# Designing a minibinder for dihydrofolate reductase

Target, bacterial dihydrofolate reductase: MSARLPRLVLVVAVAANGVIGREGGLPWRLSADLRRFKQITLGKPVVMGRKTWESIGKPLPGRHNIVVTRRRDFHLDDAAVSVVHDLDGALAAAGEVAEVMIIGGAEIYALALPRAQLVELTRVHAEVAGDTRLPEFSTAEWQEIARTEHPADERNDHPMSFVTLQRR

Starting binder, 78 residues: DVMDELYELFQEFLRKVKDGKGSAEEFVDKVLEAIRERGENIKESLSRLFFYIVENTPDDEILDELLDAFAKVFRERR

The target site has a hydrophobic patch (Trp28, Leu34, Phe37, Ile56, Leu60) and several basic residues (Arg29, Arg35, Lys38, Lys58, Arg63, Arg155). The binder faces it mainly with helices 3 and 4. All structures and binding outcomes here are computed, and none has been measured. Each design makes replacements in the baseline, the best binder so far.

## Design 1

After F50L + N56H, how does binding compare with the starting binder's?

Prediction: It is far better, and this becomes the baseline.

In helix 3, Phe50 lies against target Trp28 and Leu34, whereas the smaller Leu50 meets target Arg29. His56 rests on target Pro61, which Asn56 only grazes. Binder Asp60 also gains a salt bridge to target Arg35. The interface may settle more snugly, but neither replacement can be credited alone.

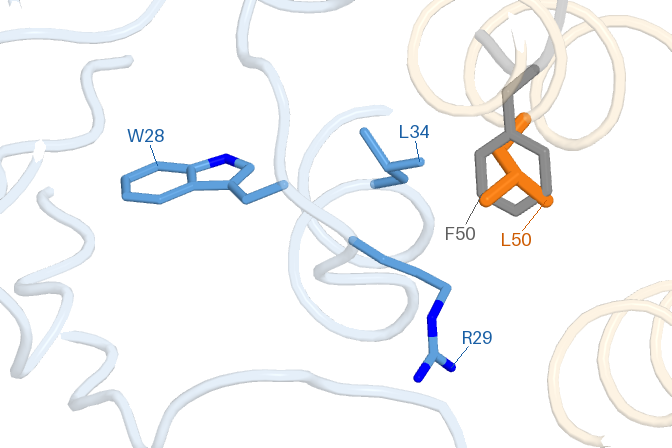
F50L beside target Trp28, Arg29 and Leu34, with the old side chain gray, the new one orange and target residues blue. The close-ups each come from a single predicted structure, whose polar contacts are dashed; only those that persist from model to model count as bonds in the text.

## Design 2

Does Y52L + H56W + D60A enhance affinity over the baseline?

Prediction: No, affinity is diminished, so the baseline stays.

Trp56 extends the contact with target Pro61 to Lys58 and Pro59. However, Leu52 gives up the tyrosine's contact with target Lys58, and Ala60, in helix 4, cannot pair with target Arg35. These losses may outweigh the added surface.

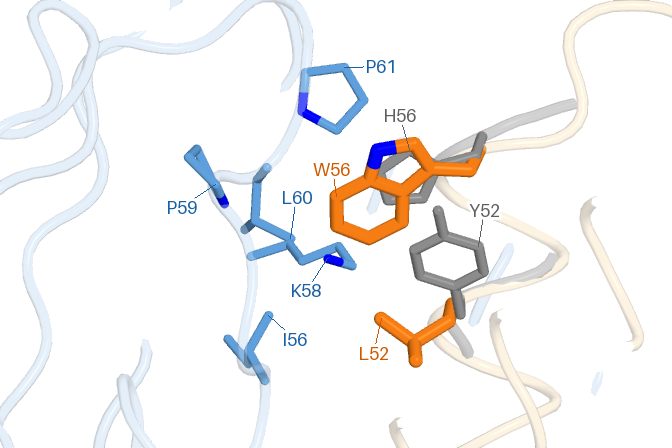
H56W and Y52L near target Ile56, Lys58, Pro59 and Pro61.

## Design 3

Is A71R + F74W worse at binding than the baseline?

Prediction: Yes, far worse, and it is dropped.

In helix 4, Ala71 touches target Glu154. Arg71 adds a hydrogen bond to that residue's backbone and a salt bridge to target Asp157. But Trp74 loses the phenylalanine's contact with target Arg29, and binder Ser47, Leu50 and Asp60 lose contacts too. The larger side chains may shift the whole binder.

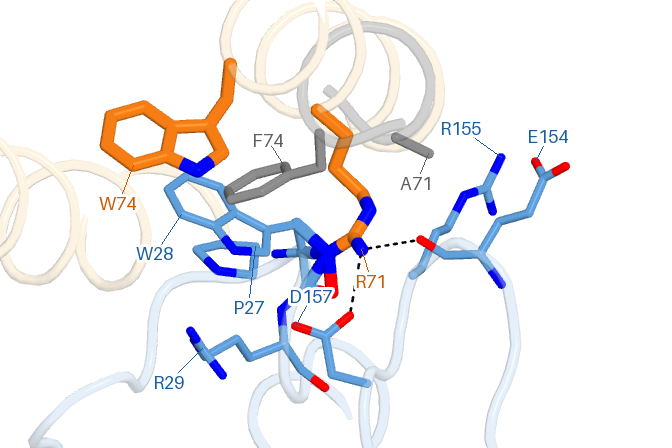
A71R and F74W with target Arg29, Glu154, Arg155 and Asp157.

## Design 4

Does F51R + V54W lose affinity for the target?

Prediction: Yes, the loss is large, and the baseline stands.

In helix 3, Phe51 nestles among target Leu34, Phe37, Ile56 and Leu60, while Val54 lies against target Leu34 and Arg35. The variant has no reliable modelled placement. Charge in the hydrophobic pocket, bulk beside it, or both could be responsible.

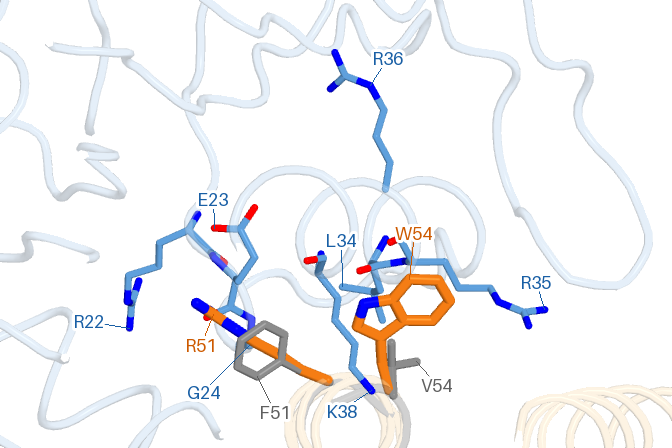
V54W and F51R laid onto the earlier design's pose, near target Leu34, Arg35 and Lys38.

## Design 5

Is S47L a better binder than the baseline?

Prediction: Yes, it is better, and it becomes the baseline.

Ser47, in helix 3, hydrogen-bonds to the backbone of target Leu26. Leucine instead packs against target Trp28 and Arg29. This lone replacement suggests that covering the indole ring and the arginine's hydrocarbon stem is worth more than that hydrogen bond.

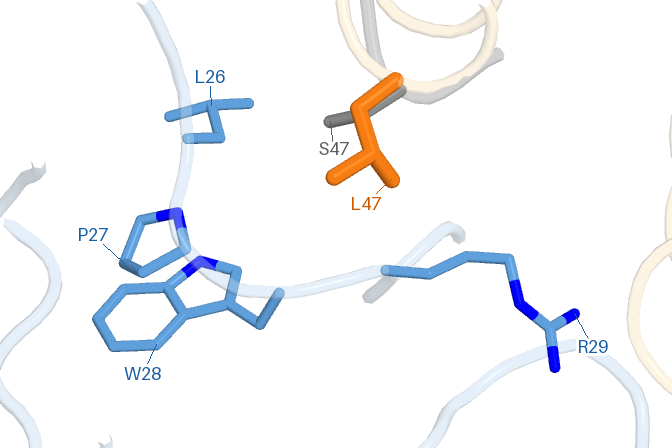
S47L beside target Leu26, Trp28 and Arg29.

## Design 6

Is it correct that E44G + H56R + L67I outperforms the baseline?

Prediction: No, the two are on par, so nothing is carried forward.

Gly44 gives up only a glancing contact with target Arg22. Arg56 keeps target Pro61 and adds a hydrogen bond to the Pro59 backbone. Ile67, like leucine, touches target Ser31 and Arg155. Binder Thr57 and Asp64 lose backbone hydrogen bonds, so small gains and losses may cancel.

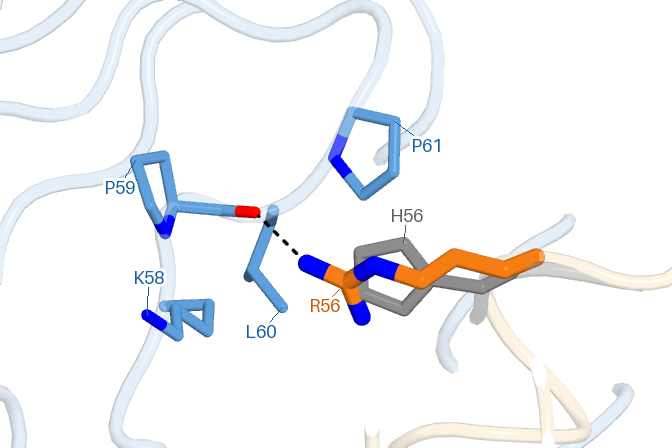
H56R near target Pro59 and Pro61.

## Design 7

After F51Y + E55K, how does binding compare with the baseline's?

Prediction: It is far worse, and both replacements are discarded.

Glu55, in helix 3, forms a salt bridge with target Arg63 and contacts target Lys38 and Leu60. Lysine would bring positive charge to these basic neighbors, while Tyr51 would add a hydroxyl to the hydrophobic pocket. No dependable pose emerges, so both explanations are tentative.

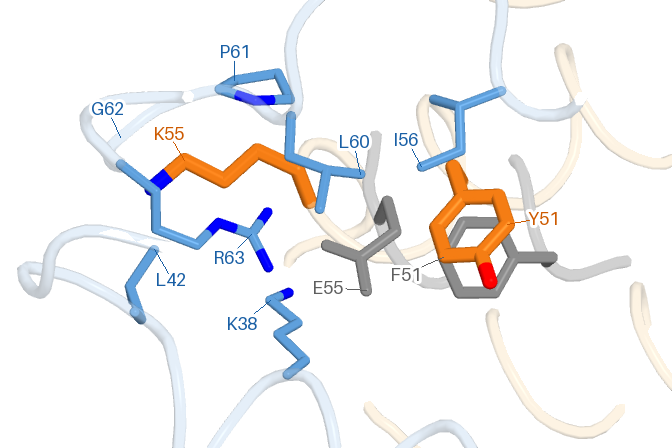
E55K and F51Y with target Lys38, Ile56, Leu60 and Arg63.

## Design 8

Does L47Y + L50R + F51K enhance affinity?

Prediction: No, it is greatly diminished, and the baseline stays.

Tyr47 moves from target Trp28 and Arg29 to Leu26 and Pro27. Arg50 still touches target Arg29, now with a like charge. Lys51 keeps target Leu34 and reaches Glu23 but leaves Phe37, Ile56 and Leu60. The vacated pocket is a plausible cause, though it is not tested alone.

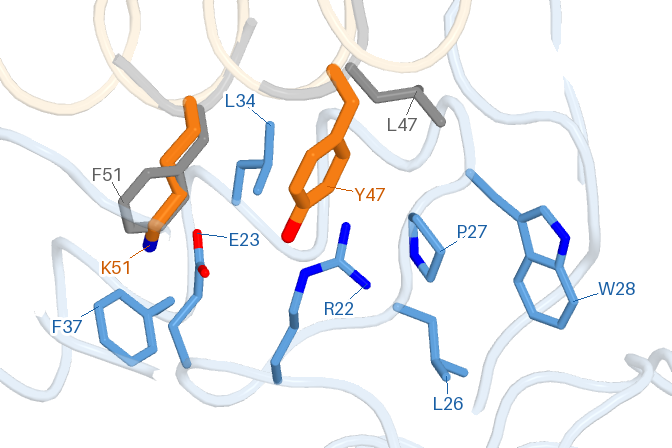
F51K and L47Y near target Glu23, Leu26, Trp28, Leu34 and Phe37.

## Design 9

Is Y7L + E55A worse at binding than the baseline?

Prediction: Yes, it is worse, and it is set aside.

Leu7, in helix 1, keeps the tyrosine's contact with target Lys58. Ala55 loses the salt bridge to target Arg63 and only brushes target Lys38 and Leu60, making the short side chain the likelier cause.

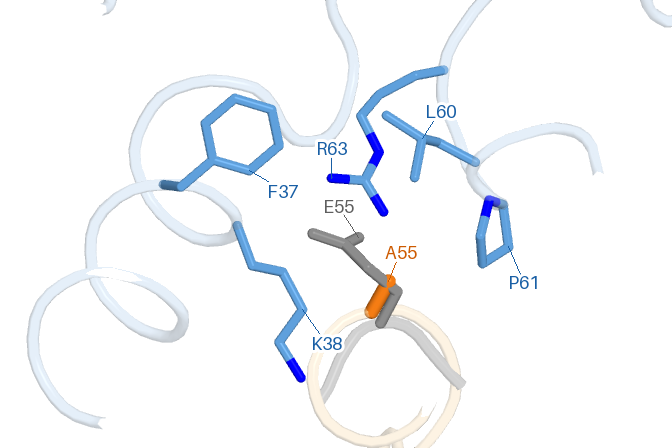
E55A beside target Lys38, Leu60 and Arg63.

## Design 10

Does E55Q + D64S + L67E lose affinity?

Prediction: No, it gains affinity and becomes the baseline.

Gln55 trades the salt bridge with target Arg63 for a hydrogen bond and also bonds to the target Leu34 backbone. In helix 4, Ser64 gives up the aspartate's salt bridges to target Arg35 and Arg155 but hydrogen-bonds to both. Glu67 takes over those salt bridges while keeping leucine's packing on target Ser31 and Arg155. The acid may be better placed at binder position 67.

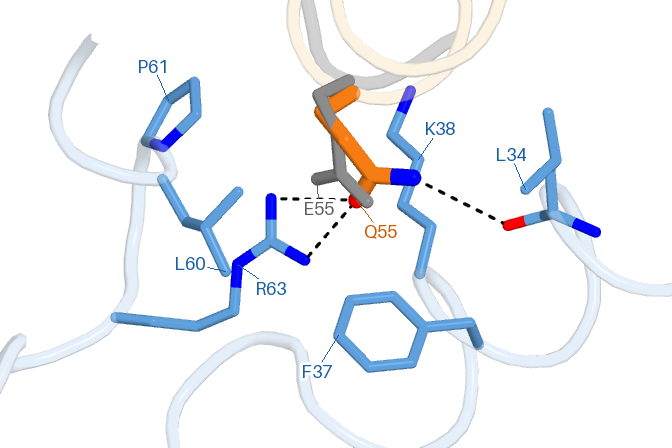
E55Q with target Leu34, Phe37, Leu60 and Arg63.

## Design 11

Is Y52V + E61K a better binder than the baseline?

Prediction: No, they are on par, and the baseline is kept.

Val52 loses target Lys58 and only skims target Ile56. Binder position 61 makes no lasting contact as either residue. Tyr52 thus seems dispensable, which points to H56W or D60A as the trouble in design 2.

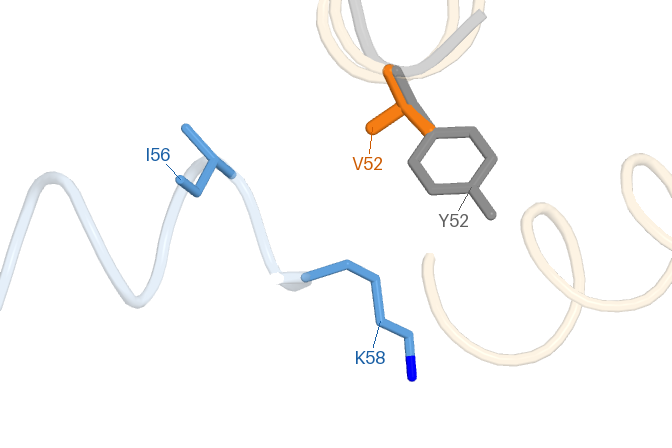
Y52V near target Ile56 and Lys58.

## Design 12

Is it correct that Q55E outperforms the baseline?

Prediction: No, performance is about equal, so Gln55 stays.

Glutamate restores the salt bridge to target Arg63 and keeps target Leu60, while binder Arg48 loses its hydrogen bond to the target Ser55 backbone. Because this reversal makes little difference, the gain in design 10 probably comes from D64S, L67E or both.

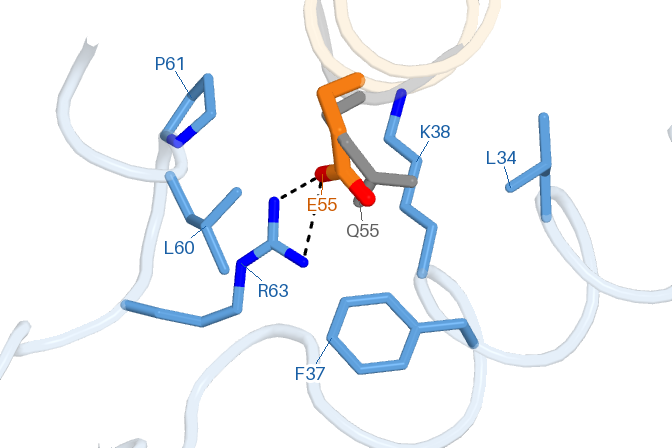
Q55E beside target Lys38, Leu60 and Arg63.

## Design 13

After Y7E + L47R + R48S, how does binding compare with the baseline's?

Prediction: It is comparable, and the baseline is unchanged.

Glu7 swaps the tyrosine's packing on target Lys58 and hydrogen bond to target Ile56 for a salt bridge to Lys58. Arg47 still covers target Trp28 and Arg29, perhaps standing in for leucine with its long stem, but nears the like-charged target Arg22. Ser48 loses the hydrogen bond to target Ser55. These effects may offset each other.

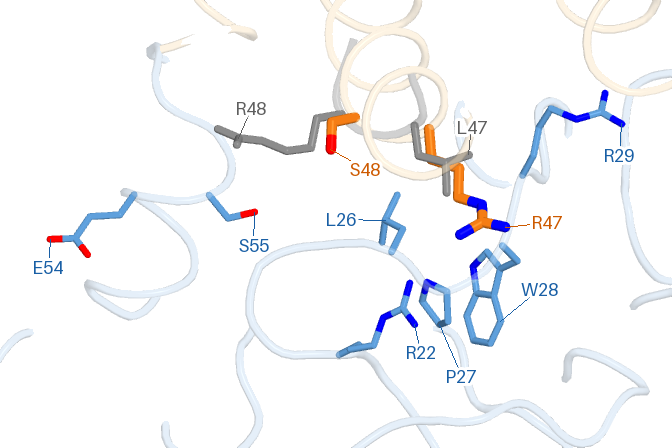
L47R and R48S near target Arg22, Trp28, Arg29 and Ser55.

## Design 14

Does V54T + P58R enhance affinity?

Prediction: No, it falls sharply, and both replacements are dropped.

Threonine would put a hydroxyl where Val54 packs against target Leu34 and Arg35. Pro58, in the loop after helix 3, scarcely meets target Lys38, and arginine there could loosen the loop or repel that lysine. Without a trustworthy pose, the cause remains open.

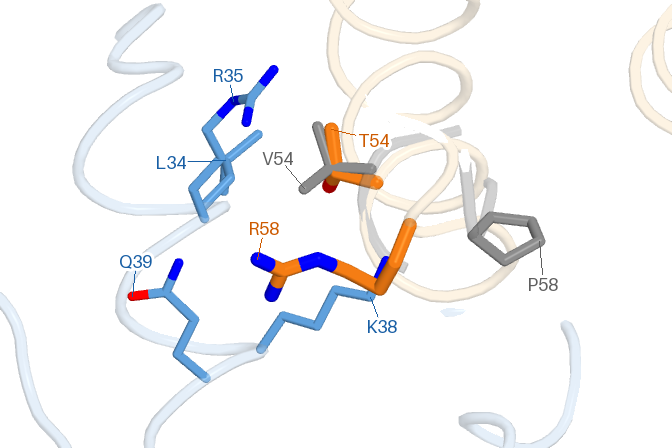
V54T and P58R laid onto the earlier design's pose, near target Leu34, Arg35 and Lys38.

## Design 15

Is F51Y + E67R worse at binding than the baseline?

Prediction: Yes, far worse, so the baseline stands.

Tyr51 again brings a hydroxyl to the pocket around target Leu34 and Phe37. Arg67 would put a like charge where glutamate pairs with target Arg35 and Arg155. The variant cannot be placed with confidence, and either replacement could be the reason.

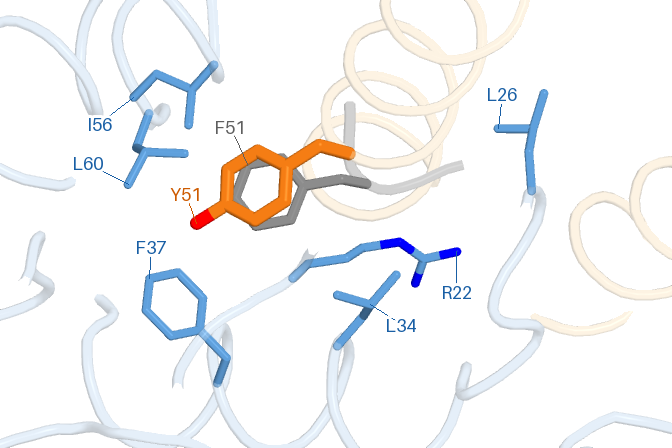
F51Y among target Leu34, Phe37, Ile56 and Leu60.

## What this target wants

The best binder is design 10, carrying S47L + F50L + E55Q + N56H + D64S + L67E. It is predicted to bind far better than the start, with a confidently modelled interface.

Final sequence: DVMDELYELFQEFLRKVKDGKGSAEEFVDKVLEAIRERGENIKESLLRLLFYIVQHTPDDEILSELEDAFAKVFRERR

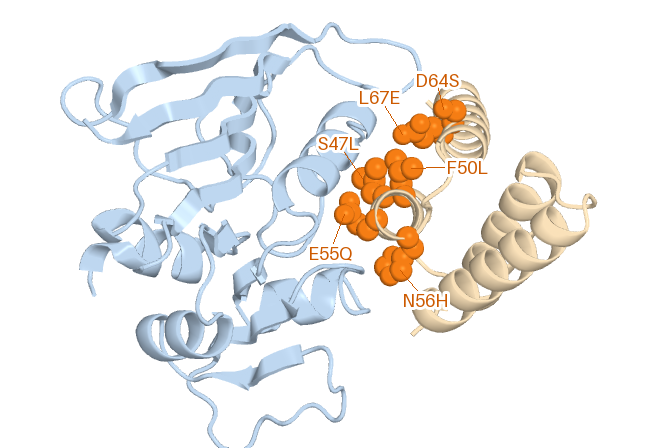
The final complex, with the target pale blue, the binder pale orange and side chains that differ from the start as orange spheres.

The predictions favor a hydrophobic center on binder helix 3: Phe51 in the target's Leu34, Phe37, Ile56 and Leu60 pocket, Val54 beside it, and leucines at 47 and 50 along target Trp28 and Arg29. Every design replacing Phe51 or Val54 fares far worse, though always alongside other replacements.

Around that center, they favor polar and acidic partners for the target's arginines: binder Gln55 or Glu55 for Arg63, and binder Asp60, Ser64 and Glu67 for the Arg35 and Arg155 region. Binder positions 7, 48 and 52 appear more forgiving, and 56 seems to accept histidine or arginine.

The predictions argue against polar or charged side chains at binder position 51, bulk or polarity at 54, alanine at 55, positive charge at 55 or 67, and enlarging 71 and 74 together.